Interviewer: The target is a Streptococcus glycosyltransferase, group 2 domain protein.

Target sequence: MNYVVIPAYQPDNKLIKLVEKIHDKSDFKILIIDDGSSPACQKIFDKASQYATILRHEVNQGKGHALKTAFQFIKEQNSYGTVVTADADGQHKI

Starting nanobody sequence: QVQLVESGGGLVQVGGSLRLSCVVSGSISSFSLMGWYRQAPGKRREMVADIQGNRPANYAGSVKGRFTISRDNAKKTSYLQMNNVKPEDTGVYYCRLYGRGSYWGQGTQVTVSS

Predicted complex (target, then binder):
Amino acid sequence: MNYVVIPAYQPDNKLIKLVEKIHDKSDFKILIIDDGSSPACQKIFDKASQYATILRHEVNQGKGHALKTAFQFIKEQNSYGTVVTADADGQHKI
Amino acid sequence: QVQLVESGGGLVQVGGSLRLSCVVSGSISSFSLMGWYRQAPGKRREMVADIQGNRPANYAGSVKGRFTISRDNAKKTSYLQMNNVKPEDTGVYYCRLYGRGSYWGQGTQVTVSS
């Protein structure tokens, strides 16, 4: 199973555009790590959850720790596919 | 505070059925990811099934077509229906919630006997 991992802190609608693009262009599973974003971002994560699995941290722990959370989750899925990362602001291409 | 309480584990014969329940105390959103994991002796904990929002449930290949995950958001409960169980389904089954943070249940033993 192939994954796109997106660490996110205080995202906006750019995250929604990114996940829609990945969903439309690939069969990759999308994994978002909400790294302790404020409650004001909840609508962004609710919308993204239509396309992606979302894991949440209670507090911000930084991008590196968010990636460790993601890799641990993927390991628990017994997944042996490709894992790529993308930024929540939509700058990466898959 | 979030607590997960599992029930329904026990002894089941090969080919039999068992239903696990996990009740969540505390506040959860309808879009929280709820899952079931298992650990057999000498093996790592592995995903069995999960469900988030209105998306189709995900299953491990080894249980697909035999197990069904469901949720009742009004009761804050996740269910794992285990049908046609096999010896390899033996293990400790854990409920997991990804809300504000990651939470685990205490685990419930499922033992498949011939």
């Amino acid at each position: 199973m192939n994954y796109v991992v997106i660490p996110a802190y205080q995202p906006d609608n750019k995250l929604i555009k990114l996940v829609e693009k990945i969903h439309d262009k690939s069969d990759f599973k999308i994994l978002i790590i909400d790294d302790g974003s404020s409650p004001a971002c909840q609508k962004i994560f609710d919308k993204a959850s239509q396309y992606a699995t979302i894991l949440r941290h209670e507090v911000n722990q930084g991008k590196g720790h968010a990636l460790k959370t993601a890799f641990q989750f993927i390991k628990e899925q017994n997944s042996y596919g490709t894992v790529v990362t993308a930024d929540a602001d939509g700058q990466h291409k898959i | 505070q979030v607590q997960l309480v599992e029930s329904g584990g026990g002894l089941v014969q090969v080919g039999g059925s068992l239903r696990l329940s996990c009740v969540v105390s505390g506040s959860i959103s309808s879009f929280s990811l709820m899952g079931w994991y298992r650990q057999a002796p000498g093996k790592r904990r592995e995903m069995v099934a999960d469900i988030q929002g209105n998306r189709p449930a995900n299953y491990a290949g080894s249980v697909k077509g035999r197990f069904t995950i469901s949720r009742d958001n009004a009761k804050k409960t996740s269910y794992l229906q285990m049908n046609n169980v096999k010896p390899e389904d033996t293990g400790v089954y854990y409920c997991r919630l990804y809300g504000r943070g990651s939470y685990w249940g205490q685990g419930t033993q499922v033992t498949v006997s011939s």

Designer: Every structure and binding effect discussed here is computed, and none is measured.

Interviewer: In the binder, Arg100 grazes target Glu58, and Tyr103 hydrogen-bonds to it. Does Arg100→Lys/Tyr103→Thr compromise binding relative to the start?

Designer: Yes, predicted binding is weaker, so the start remains the working design. The variant has no reliable placement on the target. Threonine may be too short to reach Glu58, though either substitution could be responsible.

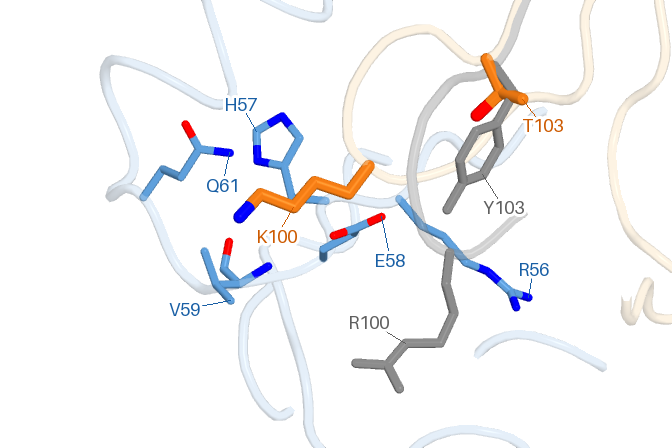
Arg100→Lys/Tyr103→Thr overlaid on the earlier pose, with old side chains gray, new ones orange, and target residues, including Arg56 and Glu58, blue. The close-ups each come from a single predicted structure, whose polar contacts are dashed; a bond that most other predictions lack is treated as absent in the text.

Interviewer: Binder Gly99 lightly touches target Arg56. What is the predicted consequence of Gly99→Asp?

Designer: Improvement. Asp99 joins the working design, although it makes no stable target contact, and binder Arg44 now sits near the like-charged target Lys75. The contacts don't explain the gain.

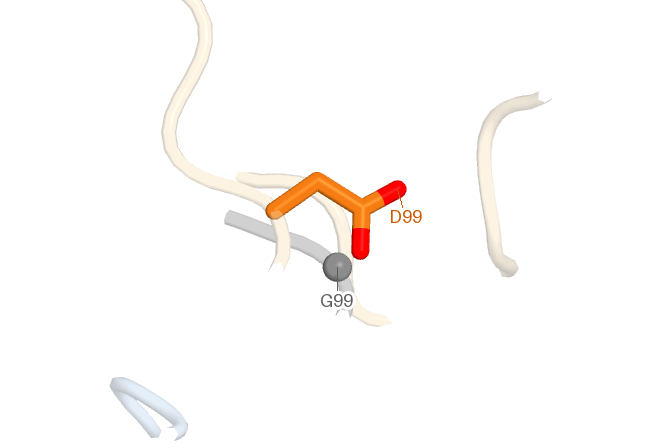
Gly99→Asp, with no target residue close enough to draw.

Interviewer: Binder Phe31 lies against target Phe45, Asp46, Ser49, Ile54 and Arg56. Gln52 hydrogen-bonds to the backbone of target Ile54, and Tyr98 rests on target Leu55. Does Phe31→Leu/Gln52→Asp/Tyr98→Arg outperform the working design?

Designer: No, it is predicted to underperform and is dropped. Leu31 keeps only Phe45 and Arg56, and Asp52 loses the backbone bond. Arg98 adds target Phe73 and a salt bridge to target Glu76, but binder Tyr37 and Met47 lose their hold on that glutamate. The losses probably outweigh the new charge pair.

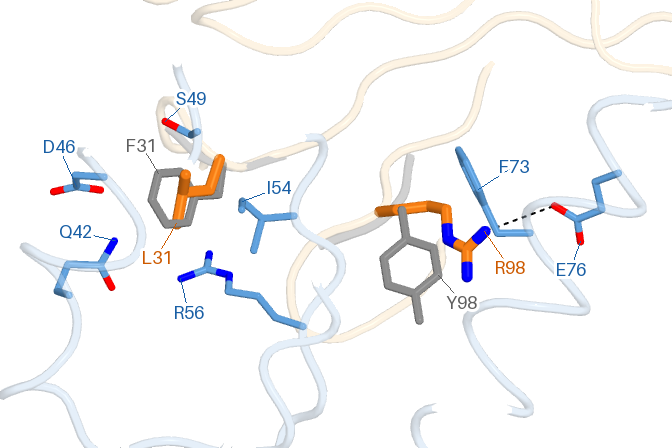
Phe31→Leu/Tyr98→Arg with target Ile54, Arg56, Phe73 and Glu76.

Interviewer: Leu33, in the binder's CDR1, packs against target Phe73. Should Leu33→Asn go forward?

Designer: No, it seems to undermine predicted binding severely, leaving no dependable pose. Asparagine is close to leucine in size but polar, so the likely problem is an amide facing an aromatic ring that suits a hydrophobic partner.

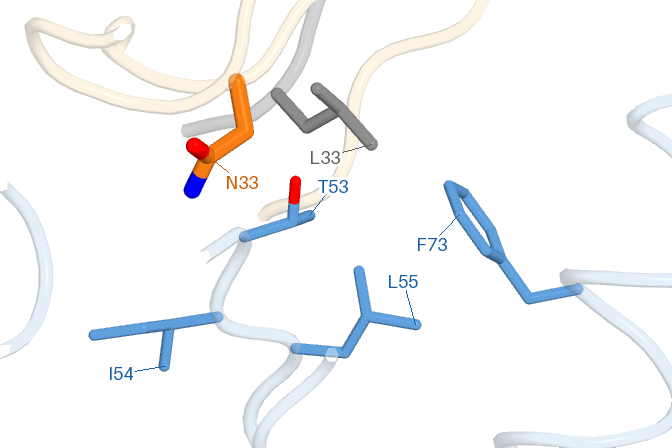
Leu33→Asn overlaid on the earlier pose, near target Thr53 and Phe73.

Interviewer: Binder Phe31 covers the patch around target Phe45, Asp50 hydrogen-bonds to target Gln77, and Gly101 brushes target Arg56. Does Phe31→Trp/Asp50→His/Gly101→Val compromise binding?

Designer: Yes, it is predicted to, and none is kept. Trp31 gains a hydrogen bond to target Asp46, His50 keeps the Gln77 bond and meets target Phe73, and Val101 has no lasting contact. These plausible contacts leave the decline unexplained.

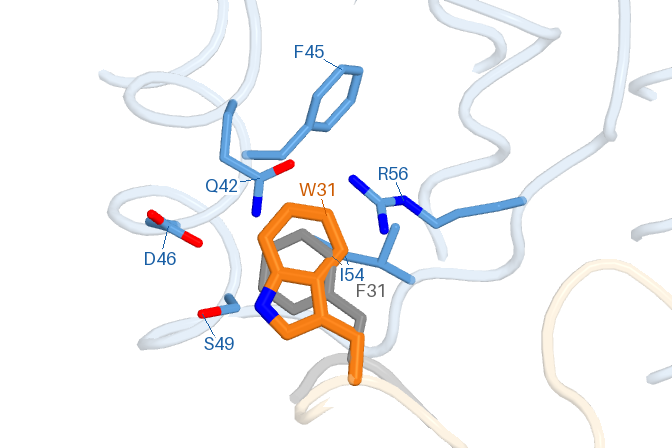
Phe31→Trp among target Gln42, Phe45, Asp46 and Arg56.

Interviewer: Asn58, in the binder's CDR2, hydrogen-bonds to target Lys29, while Gly101 skims target Arg56. What verdict describes Asn58→Val/Gly101→Pro?

Designer: Decline. The predicted loss is large, no pose is trustworthy, and the working design stands. Valine's side chain cannot hydrogen-bond to lysine, and proline restricts the backbone where glycine leaves it flexible. Either could do the damage.

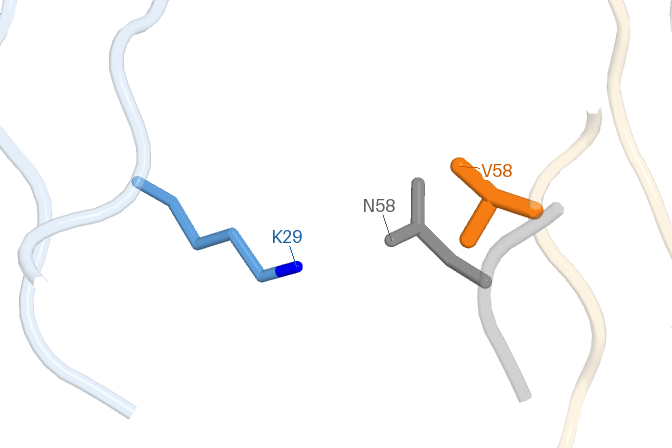
Asn58→Val beside target Lys29.

Interviewer: Binder Arg55 lies along target Ser49, Gln50 and Ala52 and hydrogen-bonds to target Thr53. Phe31 and Tyr98 meet the target's Phe45 patch and Leu55, respectively. Does Phe31→Tyr/Arg55→Lys/Tyr98→Phe outperform the working design?

Designer: No, they are predicted to perform alike, so nothing changes. Tyr31 hydrogen-bonds to target Asp34 and Arg56, Lys55 bonds to the backbone of Ser49 and Ala52, and Phe98 reaches target Thr69 as well as Leu55. Keeping both rings and the positive charge probably preserves the fit, but the added hydrogen bonds bring no net gain.

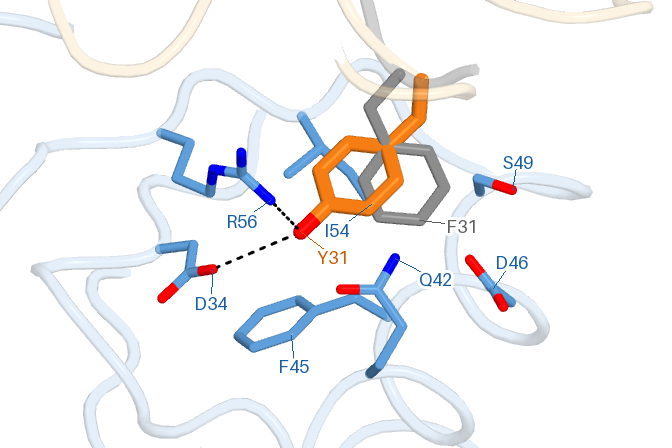
Phe31→Tyr with target Asp34, Phe45 and Arg56.

Interviewer: Binder Asp50 and Asn58 hydrogen-bond to target Gln77 and Lys29, respectively. Should Asp50→Asn/Asn58→Gln go into affinity maturation?

Designer: It is optional, since predicted binding seems unaffected, and the pair is left out. Asn50 still bonds to Gln77, suggesting that this contact needs no charge. Gln58 only grazes target Lys29 and Thr53, so the neutral amide's bond to the lysine may be worth little.

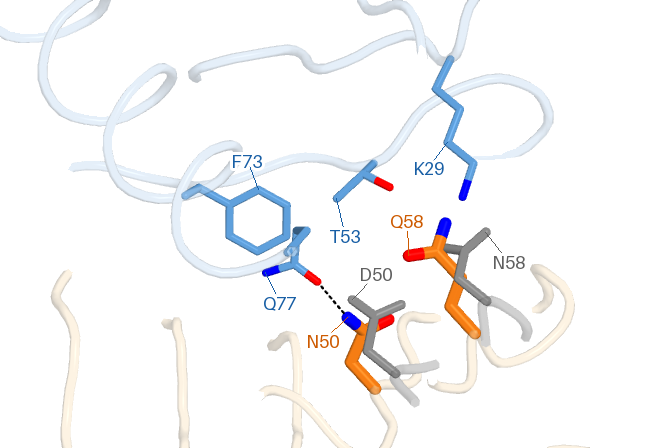
Asp50→Asn/Asn58→Gln with target Lys29, Thr53, Phe73 and Gln77.

Interviewer: Binder Phe31 and Gln52 both touch target Ile54, the former also meeting target Phe45 and Arg56. Does Phe31→Lys/Gln52→His compromise binding?

Designer: Yes, the predicted loss is severe, and the design is discarded without a credible pose. Lysine would put positive charge on a partly hydrophobic patch beside an arginine, while histidine may miss glutamine's backbone bond. Their effects can't be separated here.

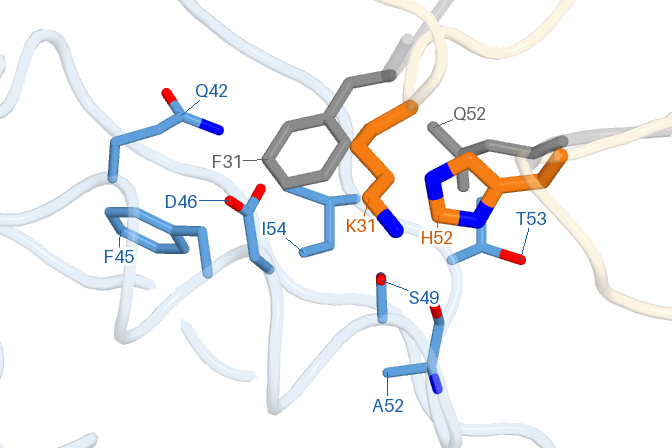
Phe31→Lys/Gln52→His near target Phe45, Asp46, Thr53 and Ile54.

Interviewer: Binder Gln52 both packs against target Ile54 and bonds to its backbone. What follows from Gln52→Trp alone?

Designer: Decline. Computed binding falls sharply and the binder's placement becomes uncertain, so Gln52 stays. A slim amide suits the exposed backbone of a strand, whereas a bulky indole probably cannot fit there and make the same bond.

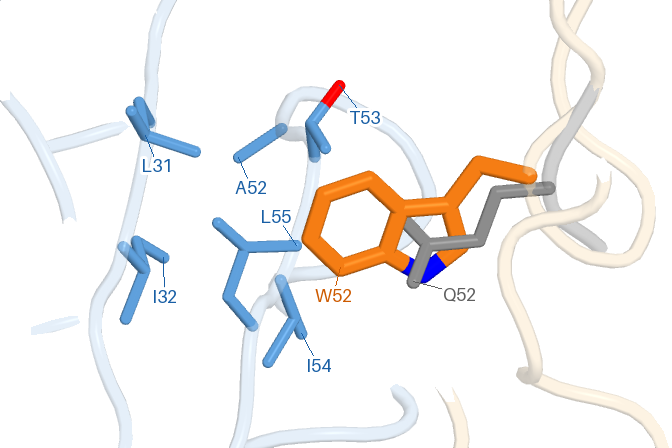
Gln52→Trp overlaid on the earlier pose, near target Ala52, Thr53 and Ile54.

Interviewer: Binder Leu33, Gln52 and Tyr98 contact target Phe73, Ile54 and Leu55, respectively. Does Leu33→Ile/Gln52→Lys/Tyr98→His outperform the working design?

Designer: No, it is predicted to underperform badly and is set aside. With no reliable pose, I can only infer that disturbing three neighboring contacts is too much. Losing Gln52 is one suspect, but isoleucine's different branching and histidine's polarity could also matter.

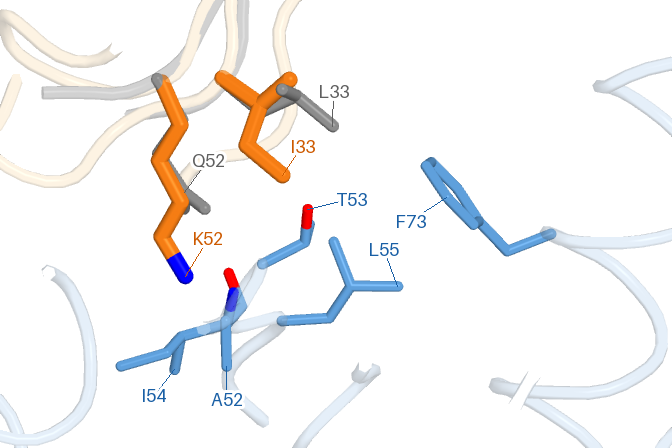
Leu33→Ile/Gln52→Lys overlaid on the earlier pose, near target Ile54, Leu55 and Phe73.

Interviewer: Binder Arg55 packs around target Gln50 and bonds to target Thr53, while Tyr98 leans on target Leu55. Should Arg55→Phe/Tyr98→Asn be carried forward?

Designer: No, it seems to weaken modelled binding. Phe55 touches target Ser49 and Gln50 but loses the Thr53 bond. Asn98 still meets Leu55 and bonds to the backbone of target Arg56. That gain may not repay the loss of a long polar side chain at 55 and a ring at 98.

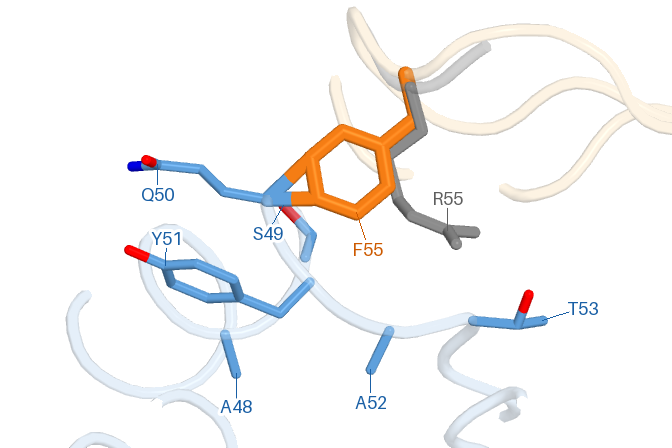
Arg55→Phe beside target Ser49, Gln50 and Thr53.

Interviewer: Binder Ser30 has no persistent target contact, and Asn58 hydrogen-bonds to target Lys29. What is your a verdict on Ser30→Thr/Asn58→Asp?

Designer: Improvement. The predicted gain is large, and both enter the working design. Asp58 forms a salt bridge with Lys29, while Thr30 still makes no stable contact. Binder Leu33 adds target Thr53, and framework residues Tyr37 and Met47 shift contacts from target Glu76 to Gln77. Adding a complementary charge with little change in shape is the likeliest explanation, though Asp58 is not tested alone.

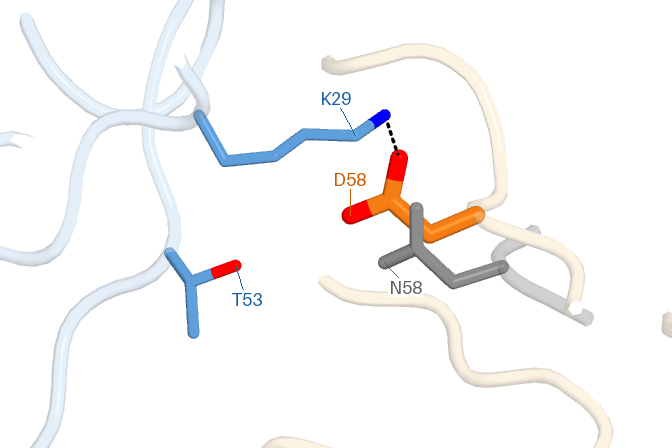
Asn58→Asp with target Lys29 and Thr53.

Interviewer: Binder Phe31 now covers target Phe45, Ser49, Ile54 and Arg56, and Tyr98 remains on target Leu55. Does Phe31→Ile/Tyr98→Leu outperform the new working design?

Designer: No, its predicted binding is far poorer, and neither is kept. Leu98 touches target Leu55 and Phe73, but Ile31 loses steady contact and the binder shifts. Backbone bonds to target Gln77 and Ser49 disappear, along with a salt bridge to target Glu58. Isoleucine, branched close to its backbone, may fail to anchor CDR1.

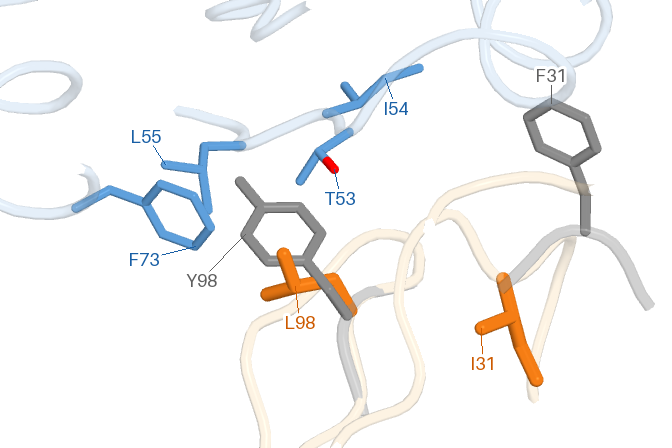
Phe31→Ile/Tyr98→Leu, with the old binder overlaid on the new pose, near target Ile54, Leu55 and Phe73.

Interviewer: Binder Arg100 forms that salt bridge with target Glu58 but also presses against the positively charged target Arg56. Should Arg100→Gly go forward?

Designer: No, it seems to reduce predicted binding. Gly100 makes a backbone-to-backbone hydrogen bond with Arg56, but the salt bridge goes, as do the backbone bonds from binder Met47 to target Gln77 and binder Arg55 to target Ser49. Relieving the repulsion apparently doesn't cover those losses in this design.

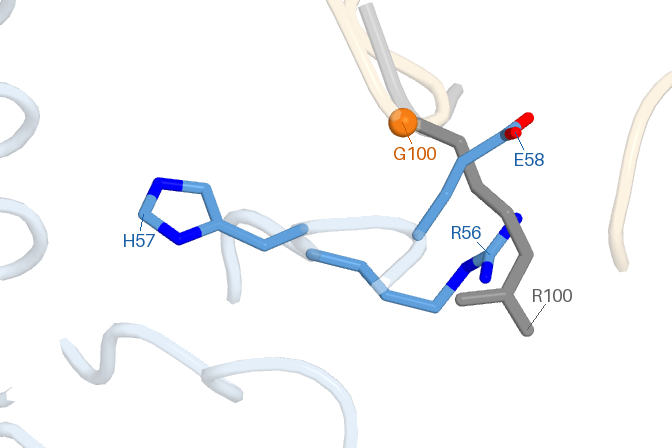
Arg100→Gly beside target Arg56, His57 and Glu58.

Interviewer: Binder Phe31 sits on the target's Phe45 patch, Tyr98 on target Leu55, and Arg100 against target Arg56 and Glu58. Does Phe31→Leu/Tyr98→Phe/Arg100→Gly compromise binding?

Designer: No, it is a predicted improvement, and all three are kept. Leu31 packs against Phe45 and Arg56, Phe98 against target Leu55 and Thr69, and Gly100 bonds to the Arg56 backbone. The backbone bonds to Gln77 and Ser49 are lost again, but now Arg56 also gains a hydrogen bond from binder Ser29 and a salt bridge from binder Asp99.

Each substitution appears earlier in a design that fails to improve. Together they may let CDR1 and CDR3 close around Arg56, so the credit belongs to the combination.

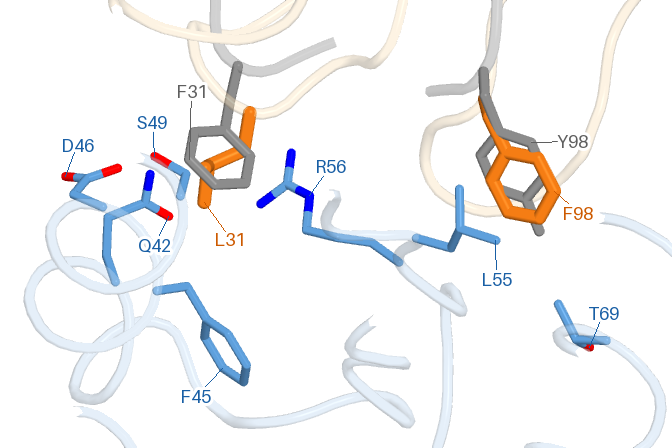
Phe31→Leu/Tyr98→Phe with target Phe45, Leu55, Arg56 and Thr69.

Interviewer: Which design is best overall?

Designer: That one, carrying Ser30→Thr/Phe31→Leu/Asn58→Asp/Tyr98→Phe/Gly99→Asp/Arg100→Gly. It is predicted to bind far better than the start, with a confidently modelled interface.

Final sequence: QVQLVESGGGLVQVGGSLRLSCVVSGSISTLSLMGWYRQAPGKRREMVADIQGNRPADYAGSVKGRFTISRDNAKKTSYLQMNNVKPEDTGVYYCRLFDGGSYWGQGTQVTVSS

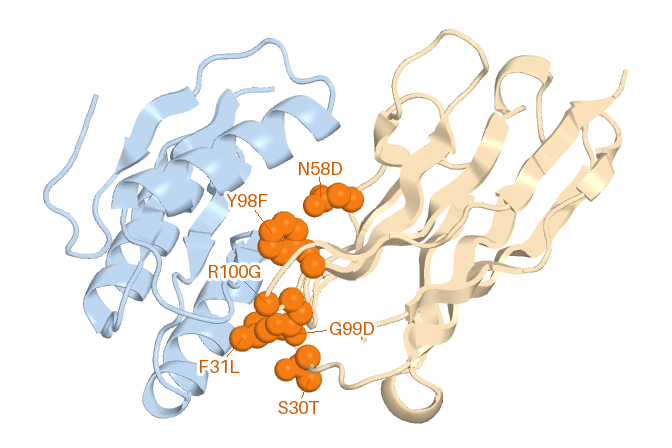
The whole final complex, with the target pale blue, the binder pale orange, and side chains that differ from the start as orange spheres.

Interviewer: What does this target want from a binder?

Designer: The predictions favor acidic partners for two positive target residues: binder Asp58 for Lys29, and binder Asp99 for Arg56, supported by Ser29 and the Gly100 backbone. They also favor hydrophobic packing, with binder Leu31 on target Phe45, Leu33 on target Phe73, and Phe98 on target Leu55 and Thr69. Phenylalanine at 31 and tyrosine at 98 also serve.

The favored design keeps binder Gln52 bonded to the target's Ile54 backbone, Arg55 bonded to target Thr53, and Arg96 paired with target Glu76. In the framework, Tyr37 and Met47 hold target Gln77, and Arg44 holds target Asn78 and Tyr80. Arg96 and those framework residues are never varied, so their importance is inferred from contacts alone.

The predictions argue against asparagine at binder position 33 and tryptophan at 52, and every design replacing Gln52 fares worse. Lysine or isoleucine at 31, valine at 58 and proline at 101 are suspect, though only from combined substitutions. Glycine at 100 is disfavored alone but favored alongside Leu31 and Phe98, so those positions are best judged together.